The target is a DUF3088 domain-containing protein from Novispirillum itersonii.

Target sequence: MARDILYLLHPAFASETGVRQFCPDCMIVEGLLATVPGLREGLDIRYVDFPRPRQAIVDFVGPEKQGCPLLIRDTPQGRTVTEDMTEILTCLVHAHGVPAARGRVVL

Starting nanobody, numbered sequentially along the chain: EVQLVESGGGLVQAGGSLRLSCAASGFTSSILTTTWYRQAPGKEREWVAAISKDGTLRYADSVKGRFTISRDNSKNTVYLQMNSLKPEDTAVYYCNVALPLSGTTLIQYWGQGTQVTVSS

A model of the two together, with the target as the first chain:
């Protein structure tokens, strides 16, 4: 019963130089979480701070992929790890009840 | 099917050394990264060390300078040399391999683990 895991940056963070910023791709996910019924409950949503190394990610799936949004899925063949936003949206649409994205390819 | 076999665990006194092995087989593409993790009783699994296909080595701060990861491509085996062992290194050590699946997506496989116990 392991839910798919999605690591996100906190909605507002300070960059390494102290500038207040947001991650556009993470905010697309936050918008979906806020508007698609049941989506947040169907996912394991985890937040990380901006600076690298993002130790929670590194401890969970190693140092190779630390970009956010980061999608982690356990499948019969193994654990998949992706930071590709097109692949993430494709998963949300096909596996998590999210409507198709206007103007993006969903594979 | 991908199979990973860890070996080399055991009981050792503090200050001692052990060498762990992870032998990988059954893969049809090149391994991108081999990673050692460990999990102590009652704790979350933590990352220890990794070696990438290009030879890049990475270590957790807690083991840097004491552990060395290396690879023998002729045997498809990755080693973790653990020196100056401390009781806090006591854990089950797991081998993990990452292979390409599609696009930028990786797939990871786990071994069954080998116990390391460091006595004071």
């Amino acid at each position: 019963m392991a839910r798919d895991i999605l690591y996100l940056l906190h909605p507002a963070f300070a960059s390494e130089t102290g500038v207040r910023q947001f991650c556009p791709d993470c905010m697309i996910v936050e918008g979906l979480l806020a508007t698609v019924p049941g989506l947040r409950e169907g996912l394991d949503i985890r937040y990380v701070d901006f600076p690298r190394p993002r130790q929670a990610i590194v401890d969970f799936v190693g140092p190779e992929k630390q970009g956010c949004p980061l999608l982690i899925r356990d499948t019969p063949q193994g654990r998949t790890v992706t930071e590709d936003m097109t692949e993430i949206l494709t998963c949300l649409v096909h596996a998590h009840g999210v409507p198709a994205a206007r103007g993006r390819v969903v594979l | 099917e991908v199979q990973l076999v860890e070996s080399g665990g055991g009981l050792v006194q503090a200050g001692g050394s052990l060498r762990l092995s992870c032998a990988a087989s059954g893969f049809t593409s090149s391994i991108l990264t081999t990673t050692w993790y460990r999990q102590a009783p009652g704790k979350e699994r933590e990352w220890v060390a990794a070696i990438s296909k290009d030879g890049t080595l990475r270590y957790a701060d807690s083991v840097k300078g004491r552990f060395t990861i290396s690879r023998d491509n002729s045997k498809n085996t990755v080693y973790l040399q653990m020196n100056s062992l401390k009781p806090e290194d006591t854990a089950v050590y797991y081998c993990n391999v990452a292979l390409p699946l599609s696009g930028t997506t990786l797939i990871q496989y786990w071994g069954q683990g080998t116990q390391v116990t460091v006595s004071s």

All structures and outcomes are computed rather than measured, with each effect taken from a comparison of predicted interfaces.

## Mutant 1: position 104

Arginine in place of Thr104, in the binder's CDR3 loop, gives a far better predicted binder. The starting design has no reliable placement on the target, whereas Arg104 makes backbone hydrogen bonds to target Thr82 and Glu83 and rests against Glu83 and Asp84. Its positive charge probably suits this acidic loop. This mutant becomes the current lead.

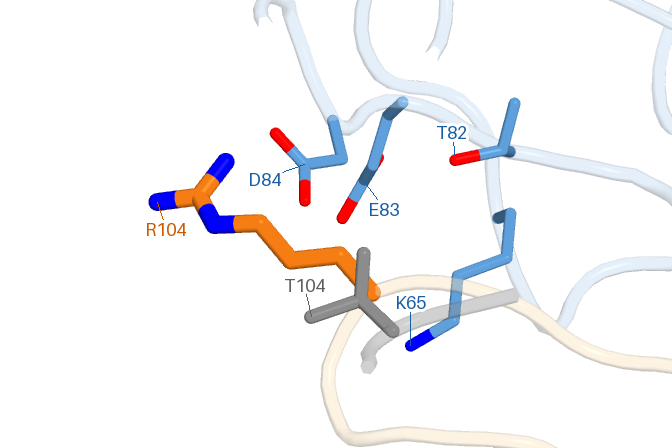
Arginine (orange) in place of Thr104 (gray), with target Lys65, Thr82, Glu83 and Asp84 in blue. Throughout, dashed lines are the polar contacts of just the one model drawn; the text counts only contacts that most of the models share.

## Mutant 2: positions 106 and 107

Alanine in place of Leu106 and threonine in place of Ile107, both in CDR3, are together computed to be strongly unfavorable. In the current lead, Leu106 contacts target Glu64, Lys65 and Val81, while Ile107 meets Gln77, Gly78 and Thr80. The mutant has no dependable binding mode, and neither replacement can be blamed individually.

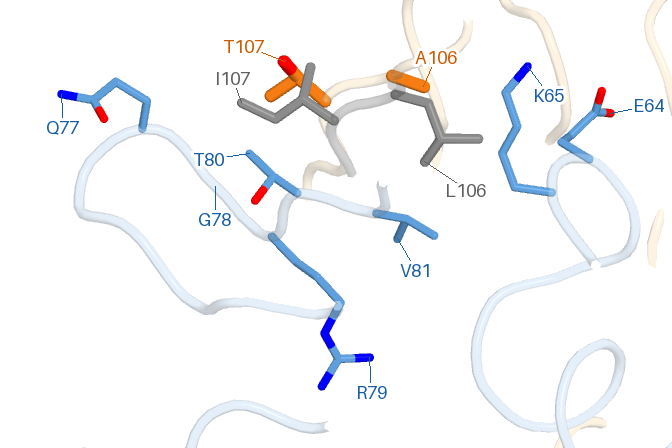
Alanine and threonine in place of Leu106 and Ile107, overlaid on the current lead's pose, with target Glu64, Lys65 and Gln77 through Val81.

## Mutant 3: positions 104 and 108

With serine in place of Arg104 and methionine in place of Gln108, also in CDR3, the nanobody is a far poorer predicted binder. Gln108 hydrogen-bonds to the backbone of target Val61 and pairs its own backbone with that of Arg79. The mutant cannot be placed reliably, which may reflect the lost charge, the lost amide or both.

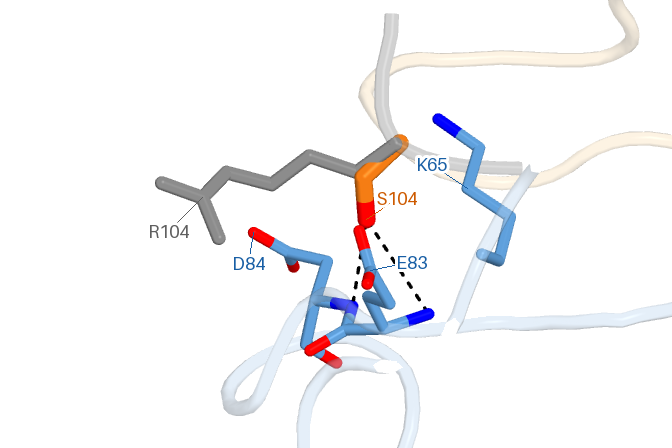
Serine in place of Arg104, with target Lys65, Glu83 and Asp84.

## Mutant 4: position 108

Glutamate in place of Gln108 is computed to be unfavorable. It keeps the backbone pairing with target Arg79 and adds a salt bridge to that residue, but loses the hydrogen bond to Val61. A carboxylate cannot donate a hydrogen bond as an amide can, and the new charge pair apparently fails to compensate.

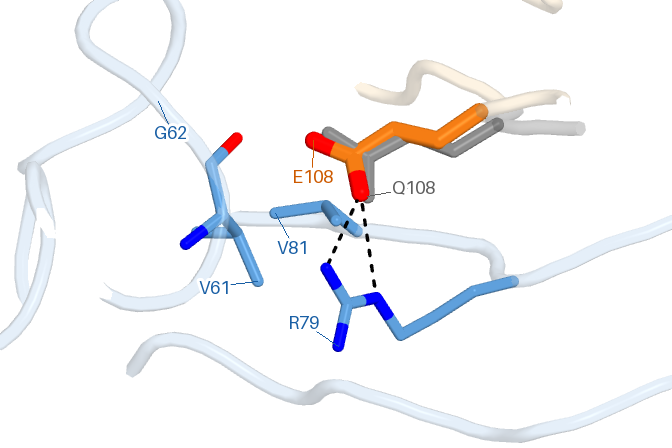
Glutamate in place of Gln108, with target Val61, Gly62, Arg79 and Val81.

## Mutant 5: position 33

Valine in place of Thr33, in CDR1, makes a poorer predicted binder. A hydrogen bond to target Glu64 gives way to simple packing, and since the two side chains are similar in size, the hydroxyl probably matters. Binder Leu32 also loses contact with Glu64, and binder Tyr37 its hydrogen bond to the backbone of target Phe60.

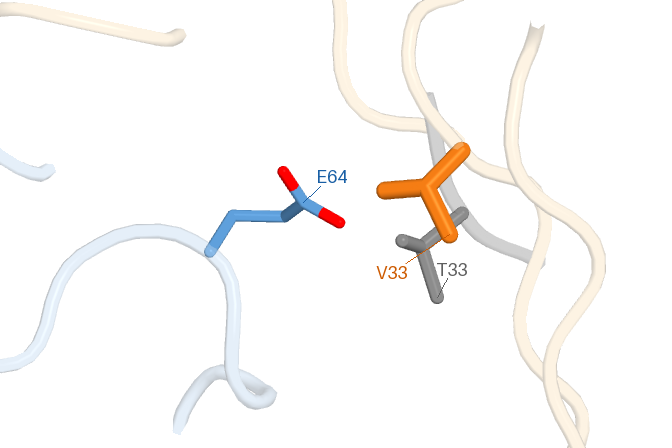
Valine in place of Thr33, with target Glu64.

## Mutant 6: position 105

Leucine in place of Thr105, in CDR3, is computed to be highly unfavorable. Thr105 hydrogen-bonds to target Thr82 and Glu87. The larger, nonpolar leucine side chain can form neither bond, which may explain why no clear binding mode remains.

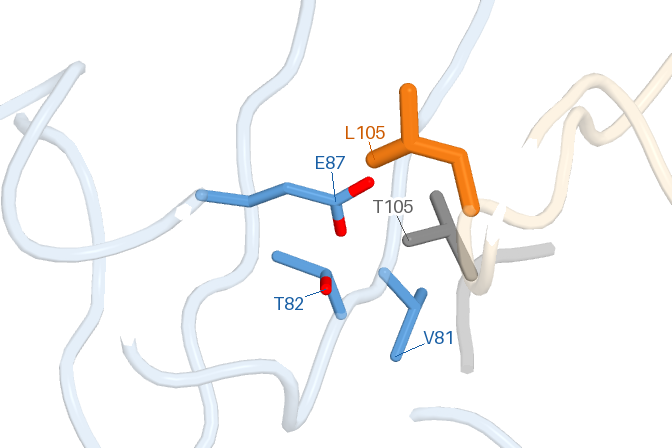
Leucine in place of Thr105, with target Val81, Thr82 and Glu87.

## Mutant 7: position 101

The mutant with alanine in place of Leu101, in CDR3, is a poorer predicted binder. Leucine only grazes target Thr80, and alanine makes no consistent contact. Binder Leu32 and Tyr37 again lose their respective contacts with target Glu64 and Phe60, so leucine may act indirectly by supporting the loop's shape.

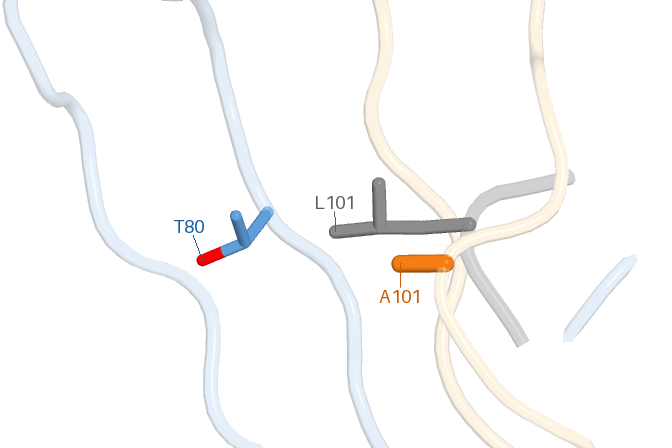
Alanine in place of Leu101, with target Thr80.

## Mutant 8: position 106

Phenylalanine in place of Leu106 is computed to be about neutral and is not kept. Both residues lie against target Glu64, Lys65 and Val81 and pair with the Val81 backbone. Binder Gln108 gains packing against target Val61, but the aromatic ring brings no evident benefit.

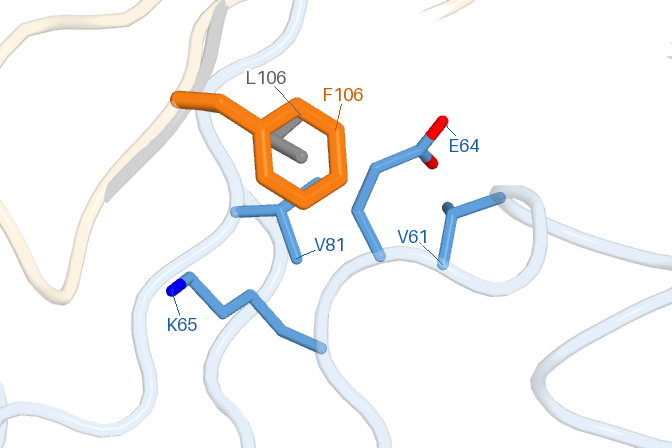
Phenylalanine in place of Leu106, with target Val61, Glu64, Lys65 and Val81.

## Mutant 9: position 109

Phenylalanine in place of Tyr109, at the end of CDR3, gives a comparable predicted binder, and the current lead stands. A marginal contact with target Gln77 becomes firmer packing. The tyrosine hydroxyl appears dispensable.

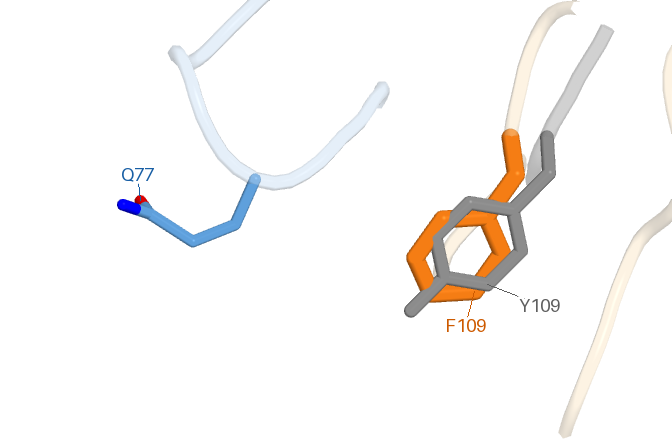
Phenylalanine in place of Tyr109, with target Gln77.

## Mutant 10: position 33

Isoleucine in place of Thr33 yields a much poorer predicted binder. Like valine, it sits against target Glu64 without threonine's hydrogen bond. The larger penalty may come from extra nonpolar bulk beside a charged group.

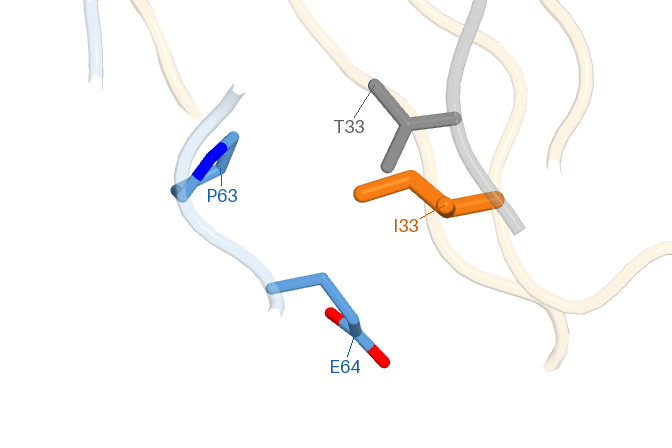
Isoleucine in place of Thr33, with target Pro63 and Glu64.

## Mutant 11: position 104

Tyrosine in place of Arg104 is computed to be unfavorable. The backbone pairing with target Glu83 and the contact with Asp84 survive, but the bond to Thr82 and the packing against Glu83 do not. A neutral ring probably complements this acidic loop less well than arginine does.

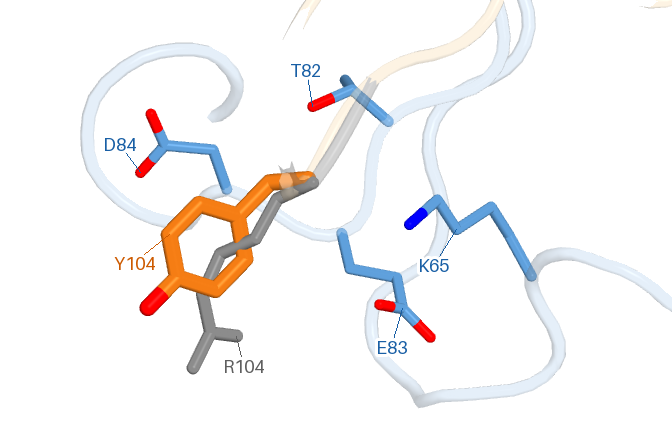
Tyrosine in place of Arg104, with target Lys65, Thr82, Glu83 and Asp84.

## Mutant 12: positions 105 and 106

Combining lysine in place of Thr105 with glutamate in place of Leu106 produces a far poorer predicted binder, with no reliable placement. The first replacement removes a hydrogen-bonding partner of target Thr82 and Glu87, and the second would bring negative charge near target Glu64. Either could contribute.

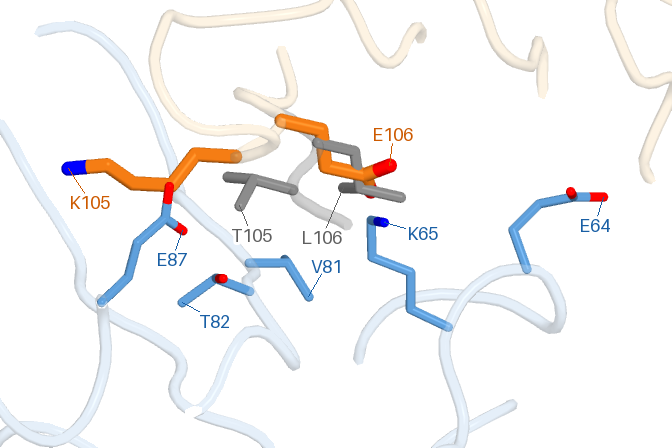
Lysine and glutamate in place of Thr105 and Leu106, with target Glu64, Lys65, Val81, Thr82 and Glu87.

## Mutant 13: position 109

Aspartate in place of Tyr109 is computed to be strongly unfavorable, and the binding mode becomes uncertain. Tyrosine merely brushes target Gln77, so the contacts do not explain the result. A short, charged side chain may disturb the base of CDR3.

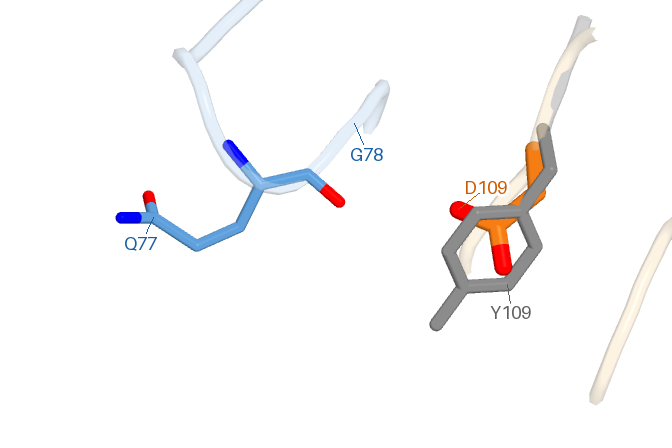
Aspartate in place of Tyr109, with target Gln77 and Gly78.

## Mutant 14: position 106

With threonine in place of Leu106, the nanobody is a better predicted binder and becomes the current lead. Threonine keeps the backbone pairing with target Val81 and the contact with Lys65, while giving up packing against Glu64 and Val81. No new contact explains the gain, though a small polar residue may suit the charged surroundings, and β-branching may favor an extended backbone.

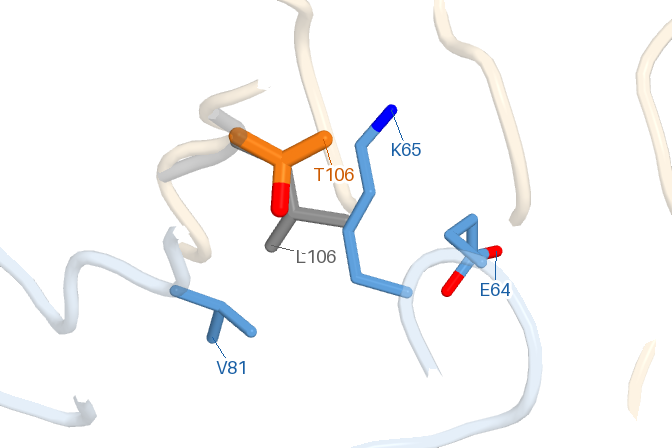
Threonine in place of Leu106, with target Glu64, Lys65 and Val81.

## Mutant 15: positions 33 and 108

Valine in place of Thr33 together with methionine in place of Gln108 is computed to be highly unfavorable. The side chains that hydrogen-bond to target Glu64 and Val61 are both removed, and no dependable placement remains. Valine alone was unfavorable in mutant 5, but methionine's share is unknown.

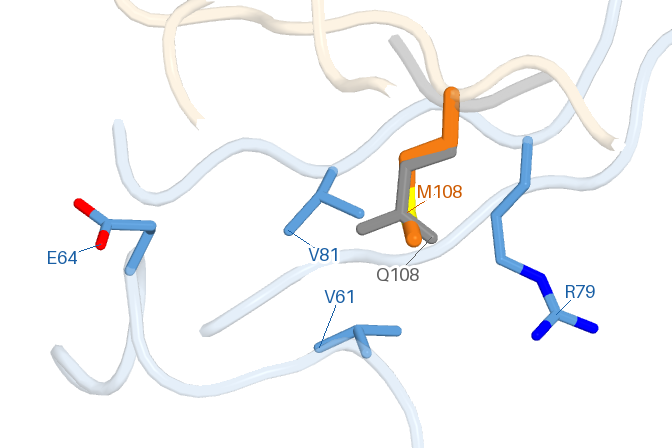
Methionine in place of Gln108, with target Val61, Glu64, Arg79 and Val81.

## Mutant 16: position 108

Glutamate in place of Gln108, now alongside Thr106, again gives a poorer predicted binder. It trades the hydrogen bond to target Val61 for a salt bridge with Arg79. Binder Trp47 exchanges packing against target Asp59 for a backbone bond and gains contact with Gly62 and Pro63, but binder Arg104 loses its backbone bonds to target Thr82 and Glu83.

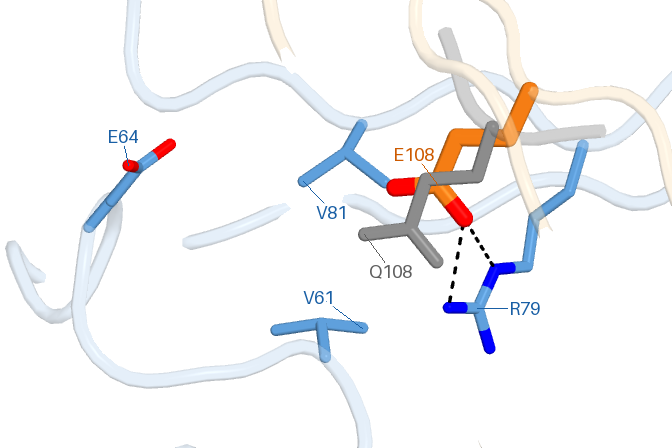
Glutamate in place of Gln108, with target Val61, Glu64, Arg79 and Val81.

## Mutant 17: positions 107 and 108

Phenylalanine in place of Ile107 together with glutamate in place of Gln108 is computed to be strongly favorable, and both enter the current lead. Where isoleucine touches target Gly78 and Thr80, the ring spans Gln77 through Thr80. Glu108 again trades the bond to target Val61 for a salt bridge with Arg79, and binder Arg104 loses its backbone bonds. In the binder's framework, Glu44 gains a salt bridge with target Arg46 and contact with Phe60, while Trp47 pairs with the target Asp59 backbone.

Only Phe107 separates this mutant from mutant 16, so its broader packing probably drives the gain. Whether it needs Glu108 is untested.

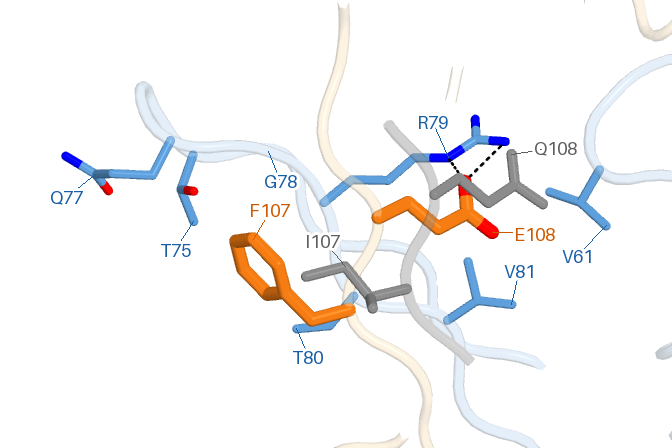
Phenylalanine and glutamate in place of Ile107 and Gln108, with target Val61, Thr75 and Gln77 through Val81.

## Mutant 18: position 104

Leucine in place of Arg104 makes a far poorer predicted binder. In the current lead, arginine lies against target Glu83 and forms a salt bridge with it. Leucine cannot supply that charge, a plausible reason why the mutant lacks a clear binding mode.

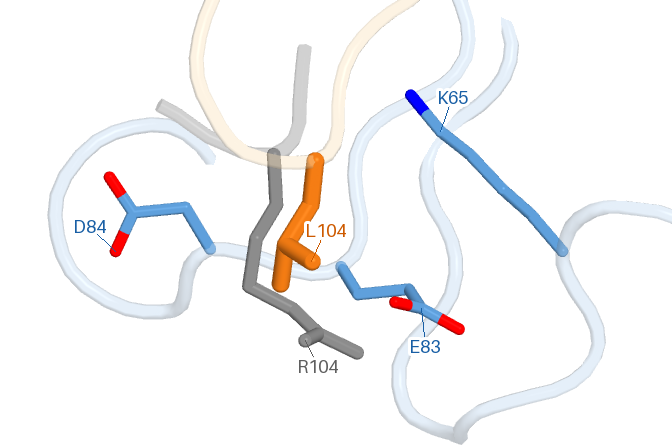
Leucine in place of Arg104, with target Lys65, Glu83 and Asp84.

## Mutant 19: position 109

Leucine in place of Tyr109 leaves predicted binding essentially unchanged and is not adopted. Tyrosine skims target Gln77 and Gly78, and leucine only Gln77. With phenylalanine also tolerated and aspartate not, hydrophobic bulk seems to matter more here than an aromatic ring.

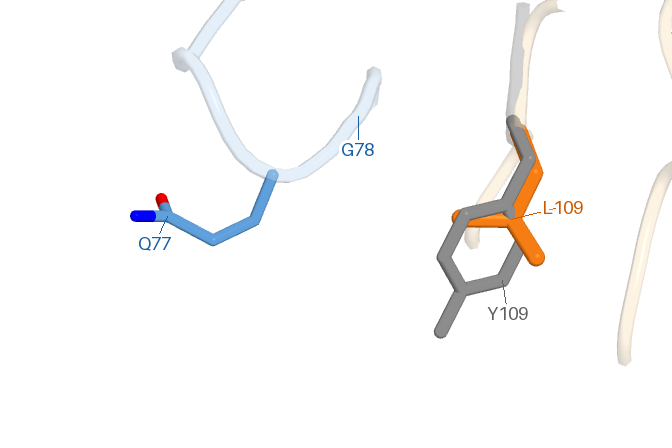
Leucine in place of Tyr109, with target Gln77 and Gly78.

## What the predictions favor

The best design overall is mutant 17, which carries Arg104, Thr106, Phe107 and Glu108. It is a far better predicted binder than the starting nanobody, and its interface is modelled with confidence.

Final sequence: EVQLVESGGGLVQAGGSLRLSCAASGFTSSILTTTWYRQAPGKEREWVAAISKDGTLRYADSVKGRFTISRDNSKNTVYLQMNSLKPEDTAVYYCNVALPLSGRTTFEYWGQGTQVTVSS

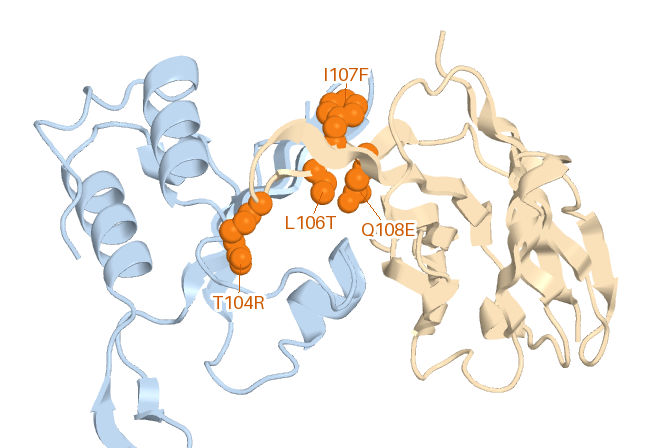
The final complex, with the target pale blue, the binder pale orange and the side chains that differ from the start as orange spheres.

The modelled interface centers on CDR3 lying along a target strand, with the backbones of binder Thr106 and Glu108 paired to target Val81 and Arg79. Binder Ser102 hydrogen-bonds to target Glu87. The framework also contributes: Tyr37 and Trp110 engage target Arg79, Glu44 pairs with target Arg46, and Trp47 meets target Asp59 and Val61 through Pro63.

On the binder, the predictions favor arginine at 104 facing the target's acidic loop, threonine at 105 for hydrogen bonding to target Thr82, and a compact threonine at 106. Position 107 benefits from an aromatic ring across target Gln77 through Thr80. At 108, glutamine is preferred beside Ile107, and glutamate appears in an improved design only with Phe107. The predictions also favor keeping the Thr33 hydroxyl, the bulk of Leu101 and a large hydrophobic residue at 109. They argue against nonpolar replacements at 33, 104 and 105, alanine at 101 and aspartate at 109.